Engineer: The target is a DUF1462 family protein from the Terrabacteria group, possibly a single domain of it.

Target sequence: MEQPVTVRIFGTLIACREGTVDAWRDTAAFARRALGKRFGNRVAVEYYALFSPEMDRFPEVVALVAAGQGQVPLVFVEGELLSSGGKVSVPDIRRRLEAIGLKPQL

Starting binder, an 84-residue minibinder: GDEEFRREIIEQFEERLRWVRRFARRRGLSPSKYKKLLKAFFRYFLQFLDNFEFNHPGISGEEYREIKREIERVIKEEIERIEQ

Structure prediction before any mutation:
């Protein structure tokens, strides 16, 4: 059983009383749906808020940001930086996944 | 209300700043690298506030400006402590 290819999105998450103040979480959910439709369970999309306790797992990402070499949103595919800043581009993620060998499930 | 919103946002800012301090200490960041991290964190939080303001017109623009000023003050004080 092969493991899915992992897409990691690092964004801004500030929990408020309403609980939905993170456009990048919504974007990650959209990306998960769109990529899942094309690649099935062979891709997994993960979302992490910068400067949160979960970032203890990703000191290299924090270091990149601290060095001025990354801005939210950051998108990684299998540990390789795809994009920094701007928008999360589902088409760009799809192209990278295909370039590393994932085939559309259709 | 606006006062409850400000309190929540400042609390979130302080929680994240506490993590930033712990991360810098645990990793032994040089003063120069810690200063850069603080500036990156400040820009991250300002970006969040701008996006939030755009999507939540019920909170006054003055309230957002007050939050930004408080956050800026805290970050500046942190950076000043590094220089001492």
């Amino acid at each position: 059983m092969e493991q899915p290819v992992t897409v990691r999105i690092f964004g801004t998450l500030i929990a408020c009383r309403e609980g939905t103040v993170d456009a990048w979480r919504d974007t990650a959910a959209f990306a998960r749906r769109a990529l899942g439709k094309r690649f099935g369970n062979r891709v997994a999309v993960e979302y992490y808020a910068l400067f949160s306790p979960e970032m203890d797992r990703f000191p290299e990402v924090v270091a990149l940001v601290a060095a001025g070499q990354g801005q939210v949103p950051l998108v990684f595919v299998e540990g390789e930086l795809l994009s920094s800043g701007g928008k999360v581009s589902v088409p760009d993620i799809r192209r990278r996944l295909e370039a590393i060998g994932l085939k559309p499930q259709l | 209300g606006d006062e409850e919103f400000r309190r929540e946002i400042i609390e979130q800012f302080e929680e994240r700043l506490r993590w930033v301090r712990r991360f810098a200490r645990r990793r032994g960041l040089s003063p120069s690298k810690y200063k850069k991290l603080l500036k990156a964190f400040f820009r991250y939080f300002l970006q969040f506030l701008d996006n939030f303001e755009f999507n939540h017109p019920g909170i006054s623009g003055e309230e957002y400006r007050e939050i930004k000023r408080e956050i800026e003050r805290v970050i500046k004080e942190e950076i000043e402590r590094i220089e001492q």

Where does it sit?

Analyst: Two binder helices lie across the target's loops around Thr12 to Thr20, Phe51 and Val72, and its helical stretch from Pro53 to Ala67. All the structures and outcomes here are computed predictions, not measurements.

Engineer: What does E8Q/W19Y do in the binder's first helix?

Analyst: Predicted affinity falls. Gln8 keeps the hydrogen bond to the target's Arg17 backbone but packs less around that residue. Tyr19 gives up tryptophan's contact with target Pro53 and hydrogen-bonds to the Met55 backbone instead of Asp56. Either substitution could be responsible.

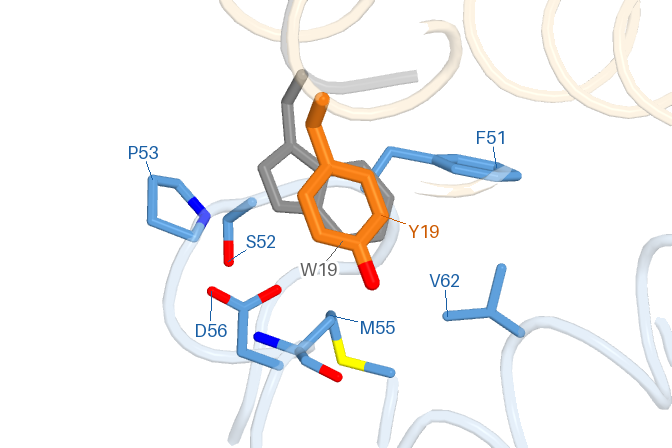
W19Y beside target Phe51, Met55 and Asp56, with the old side chain gray, the new one orange and target residues blue. Here and below, any dashes link polar atoms that lie close in one sampled model; only those that persist from model to model count as bonds in the text.

Engineer: And W19Y alone?

Analyst: It is predicted to bind more weakly. Tyrosine reaches the same target residues from Phe51 to Val62, but again loses the Asp56 hydrogen bond. Tryptophan's larger ring and its NH probably fit better.

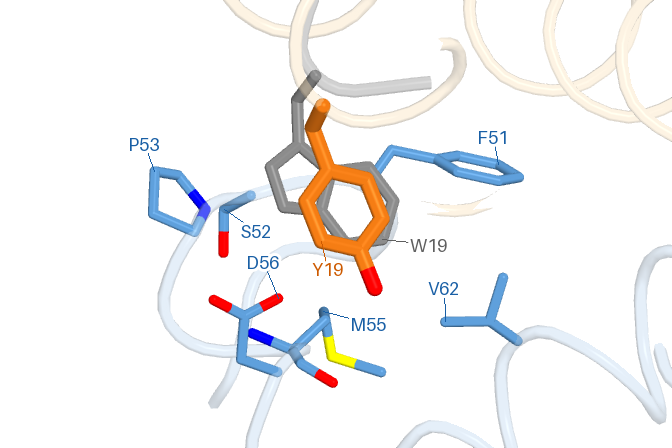
W19Y among target Phe51, Pro53, Met55, Asp56 and Val62.

Engineer: What about I9V/L37I, one in each helix?

Analyst: Predicted affinity holds steady. Position 9 only grazes target Cys16 either way, while position 37 trades target Ala66 for Val62, one hydrophobic contact for another.

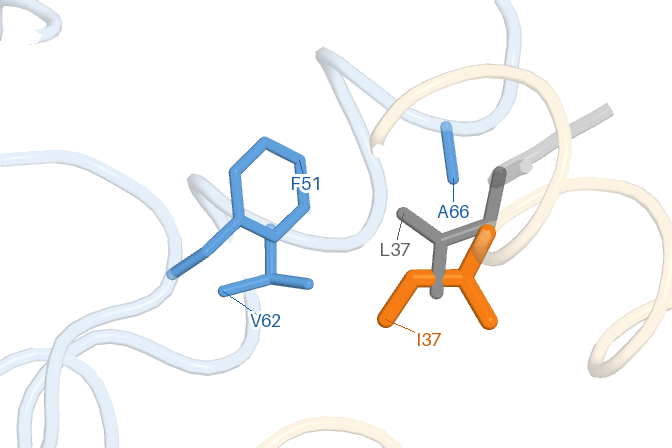
L37I near target Phe51, Val62 and Ala66.

Engineer: How does R27F/R43L fare?

Analyst: It comes out behind in the prediction. Phe27 meets target Pro59 as arginine did, and position 43 has no lasting contact. Elsewhere, binder Val20 and Ala40 lose hydrophobic contacts, though the cause is unclear.

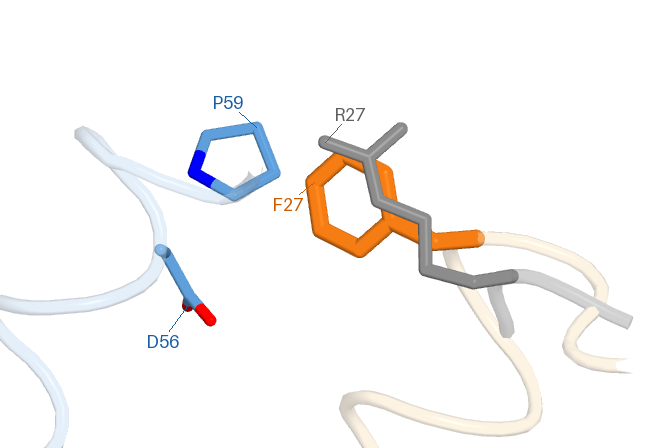
R27F beside target Asp56 and Pro59.

Engineer: And K33R/R43H, in the second helix?

Analyst: The prediction hardly moves. Neither position touches the target consistently, before or after.

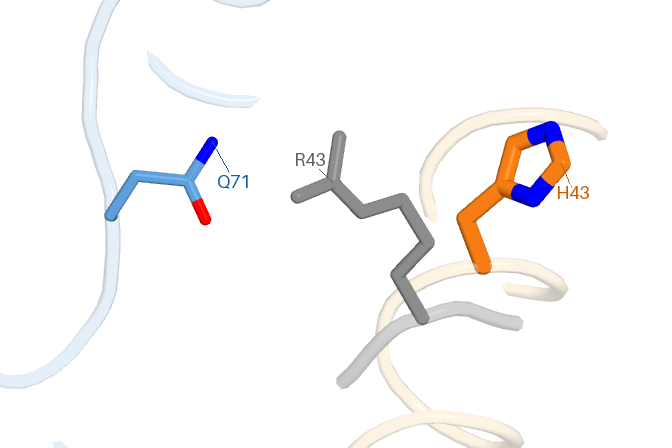
R43H near target Gln71.

Engineer: What happens with F48H?

Analyst: Predicted binding is about the same. The ring shifts from target Val21 to Thr12 and Ile14, so this part of the second helix seems to accept a more polar ring.

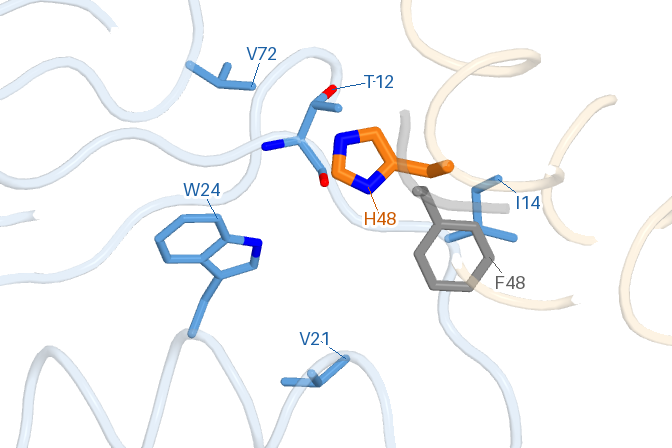
F48H among target Thr12, Ile14 and Val21.

Engineer: And F45R, nearby?

Analyst: The mutant comes out level in the prediction. Neither side chain holds a stable contact, and gains and losses elsewhere appear to cancel.

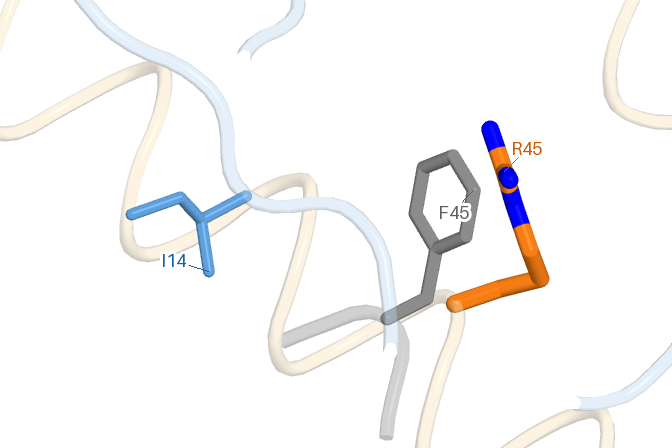
F45R near target Ile14.

Engineer: What does Q12S/W19Y give?

Analyst: Predicted affinity falls sharply. Binder position 12 only brushes the target loop, but Tyr19 now loses target Met55, Val62 and Asp56, with no replacement hydrogen bond. The drop exceeds that of W19Y alone, so serine may aggravate the poorer fit.

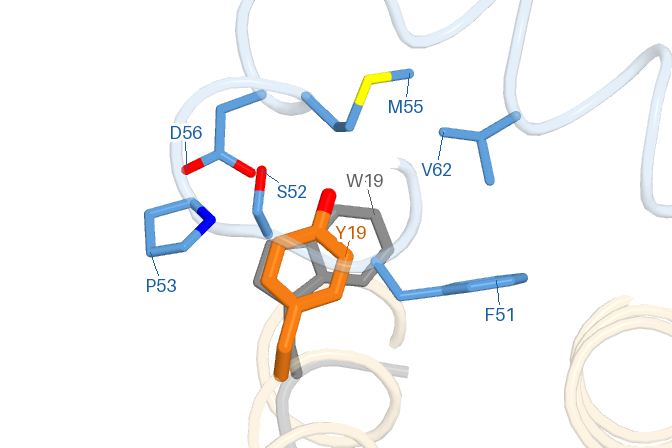
W19Y with target Phe51, Met55, Asp56 and Val62.

Engineer: And Q12A by itself?

Analyst: It leaves predicted affinity essentially unchanged. Glutamine skims target Ile14 and alanine skims Ala15, so there seems little to lose.

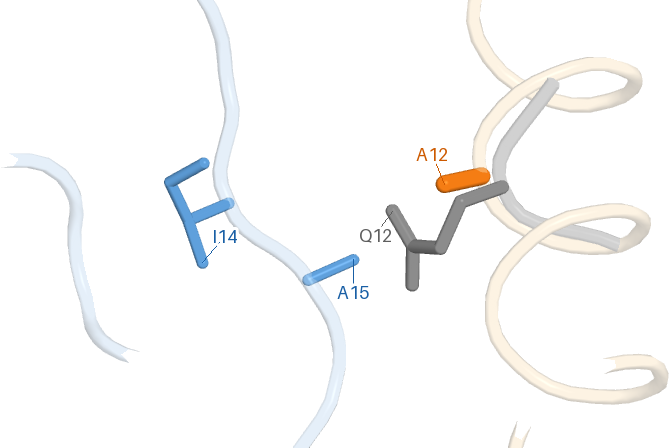
Q12A beside target Ile14 and Ala15.

Engineer: How about R16Q/F41L?

Analyst: This mutant is predicted to bind more tightly and becomes the parent. Both positions still touch target Phe51, although Gln16 drops arginine's hydrogen bond to the Leu50 backbone. Binder Lys36 gains target Ala66, and binder Phe48 and Phe52 reach Ala15. Smaller side chains may let the helices settle around Phe51, but neither substitution can be credited separately.

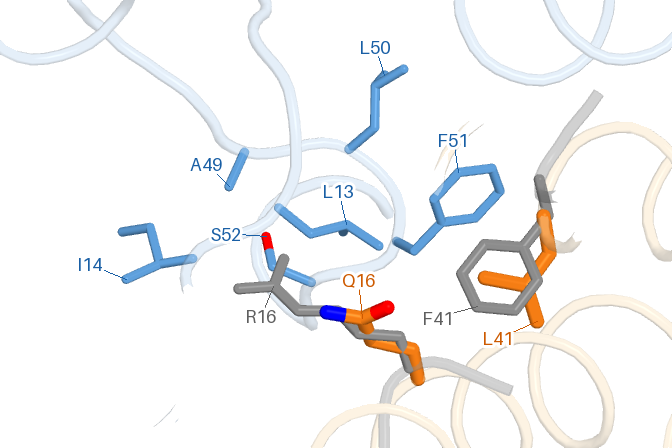
R16Q/F41L around target Leu50 and Phe51.

Engineer: What does F23E do to this parent?

Analyst: It is predicted to impair binding severely. Phe23, in the first helix, covers target Pro59 and Val62. Glutamate abandons that hydrophobic patch and brings a negative charge close to target Asp56, which likely repels it.

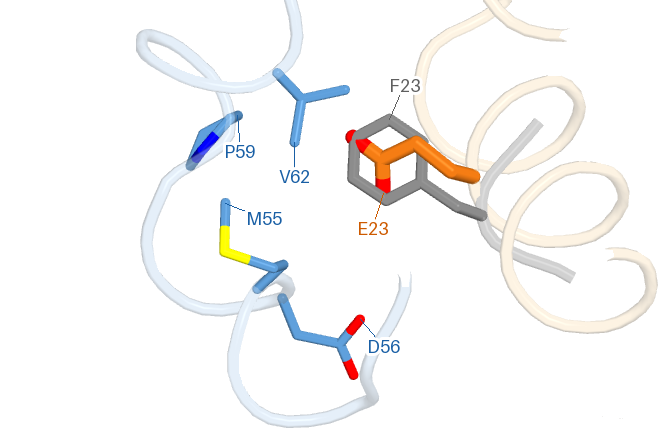
F23E near target Asp56, Pro59 and Val62.

Engineer: And A40L, in the second helix?

Analyst: It comes out far behind in the prediction. Leucine still touches target Val65, but binder Tyr44 loses both Val65 and its hydrogen bond to the Gly70 backbone, and binder Arg27 loses one to the Asp56 backbone. The extra bulk probably wedges the surfaces apart.

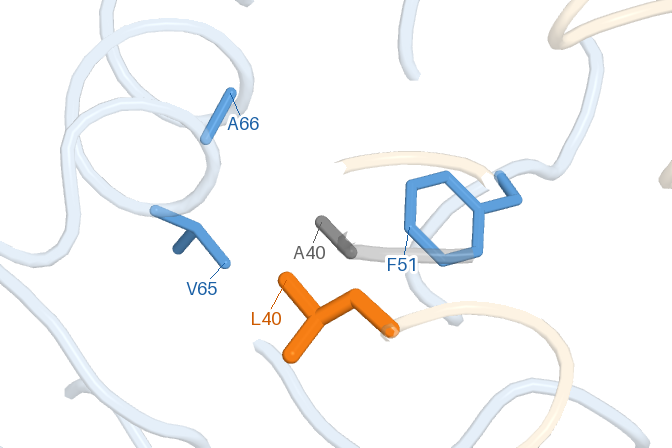
A40L with target Phe51, Val65 and Ala66.

Engineer: What about Q12E/Y44E?

Analyst: Predicted affinity falls. Glu12 scarcely reaches target Leu13. Glu44 stays against target Phe51 and Val72 but lacks tyrosine's Val65 contact and Gly70 hydrogen bond. A charge among these hydrophobic residues is a plausible cost, though it is not isolated.

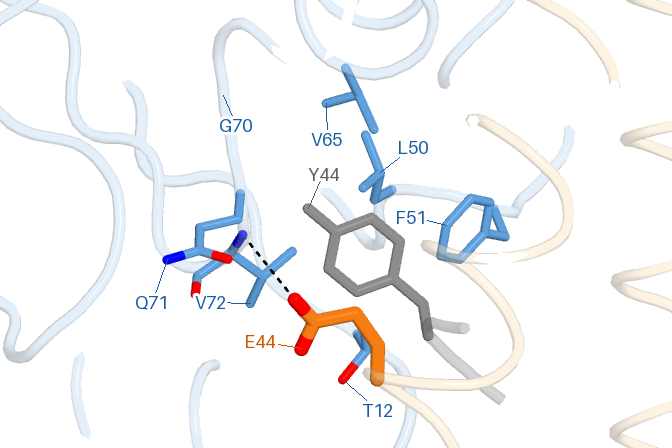
Y44E among target Phe51, Val65, Gly70 and Val72.

Engineer: And K36N?

Analyst: Predicted affinity rises, and this becomes the parent. Lysine simply rests against target Ala66, whereas asparagine also hydrogen-bonds to its backbone. A short amide suits the exposed backbone at a helix end, which may explain the gain. Binder Phe5, Glu8 and Gln12 also add contacts with the target's Ile14 to Arg17 loop, while Arg27 loses its own.

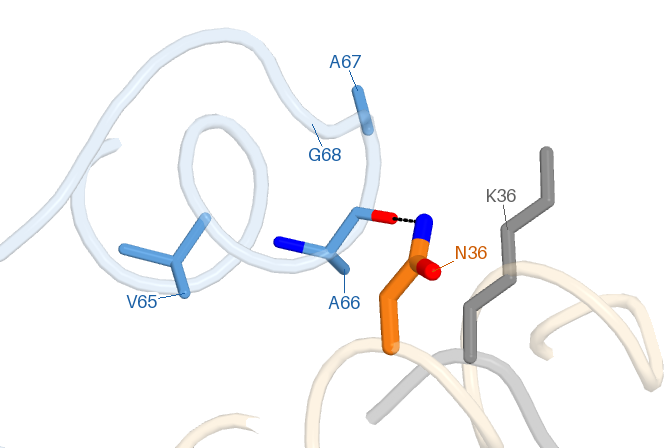
K36N beside target Val65, Ala66 and Ala67.

Engineer: How does F23E/F48H fare?

Analyst: It is predicted to bind much more weakly. His48 gains a hydrogen bond to target Thr12, but Glu23 loses Pro59 and again crowds Asp56 with like charge, and binder Trp19 loses its Asp56 hydrogen bond. Given the earlier single substitutions, F23E is the likely cause.

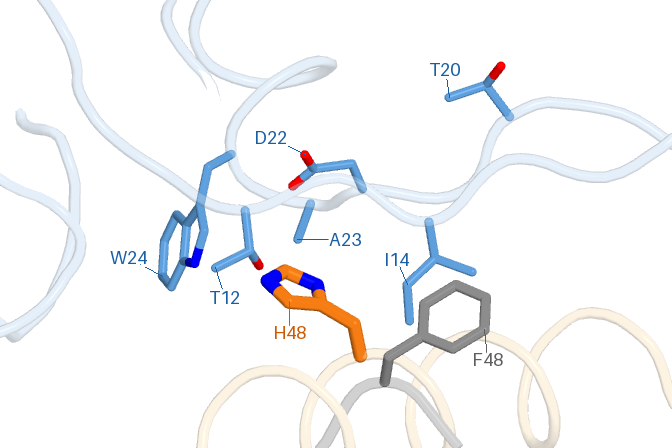
F48H among target Thr12, Ile14, Asp22 and Trp24.

Engineer: What about K33E?

Analyst: The prediction shows no real difference. Glutamate keeps target Ala66 and lets go of Ala67, while binder Leu29 picks up Ala66. Charge seems unimportant beside these alanines.

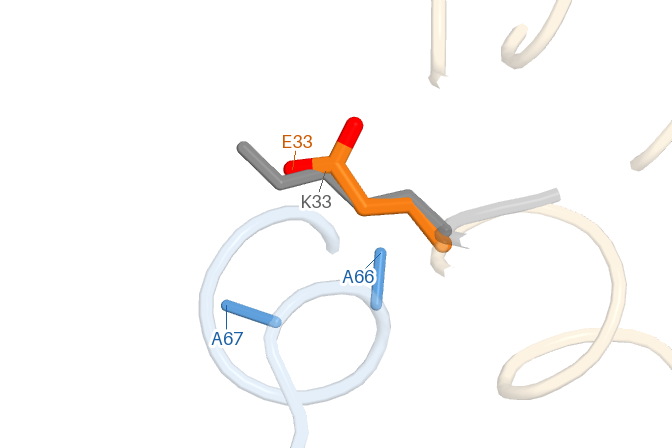
K33E beside target Ala66 and Ala67.

Engineer: And W19R?

Analyst: It falls far behind in the prediction, and the binder can no longer be placed reliably, so arginine's contacts are unknown. Tryptophan lies against target Phe51, Met55 and Val62 and hydrogen-bonds to Asp56 and the Ser52 backbone. A flexible, charged chain presumably cannot replace that ring.

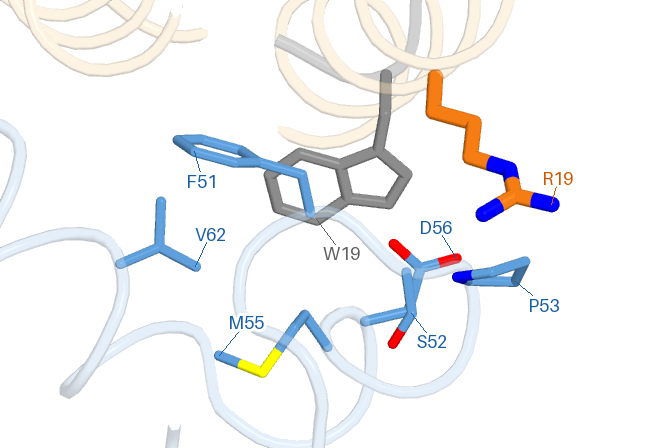
W19R with target Phe51, Ser52, Met55, Asp56 and Val62.

Engineer: Which design is best overall?

Analyst: The one carrying R16Q/K36N/F41L. It is predicted to bind far more tightly than the start, with a confidently modelled interface.

Final sequence: GDEEFRREIIEQFEEQLRWVRRFARRRGLSPSKYKNLLKALFRYFLQFLDNFEFNHPGISGEEYREIKREIERVIKEEIERIEQ

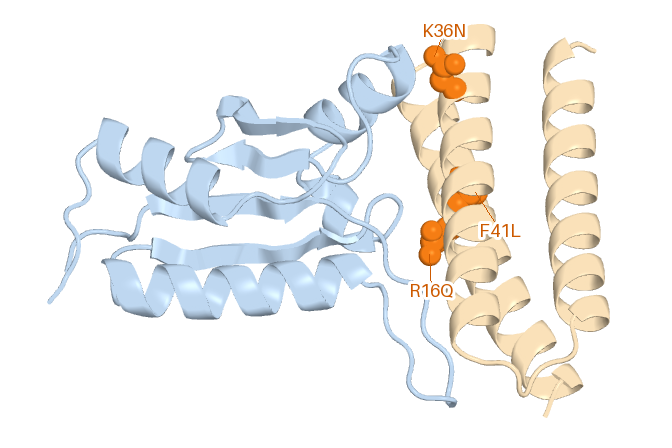
The final complex, target pale blue and binder pale orange, with side chains that differ from the start as orange spheres.

Engineer: So what does this target want from a binder?

Analyst: The predictions favor hydrophobic cover over the target's Phe51, Pro59, Val62 and Val65, edged with hydrogen bonds. On the binder, that means tryptophan at 19, a hydrophobic ring at 23, a small residue at 40 and probably tyrosine at 44. They also favor Gln16 and Leu41 together around target Phe51, and Asn36 for the Ala66 backbone. Binder positions 33, 45 and 48 tolerate the substitutions tried. The things to avoid are tyrosine or arginine at 19, bulk at 40, and negative charge at 23, next to target Asp56, and perhaps at 44.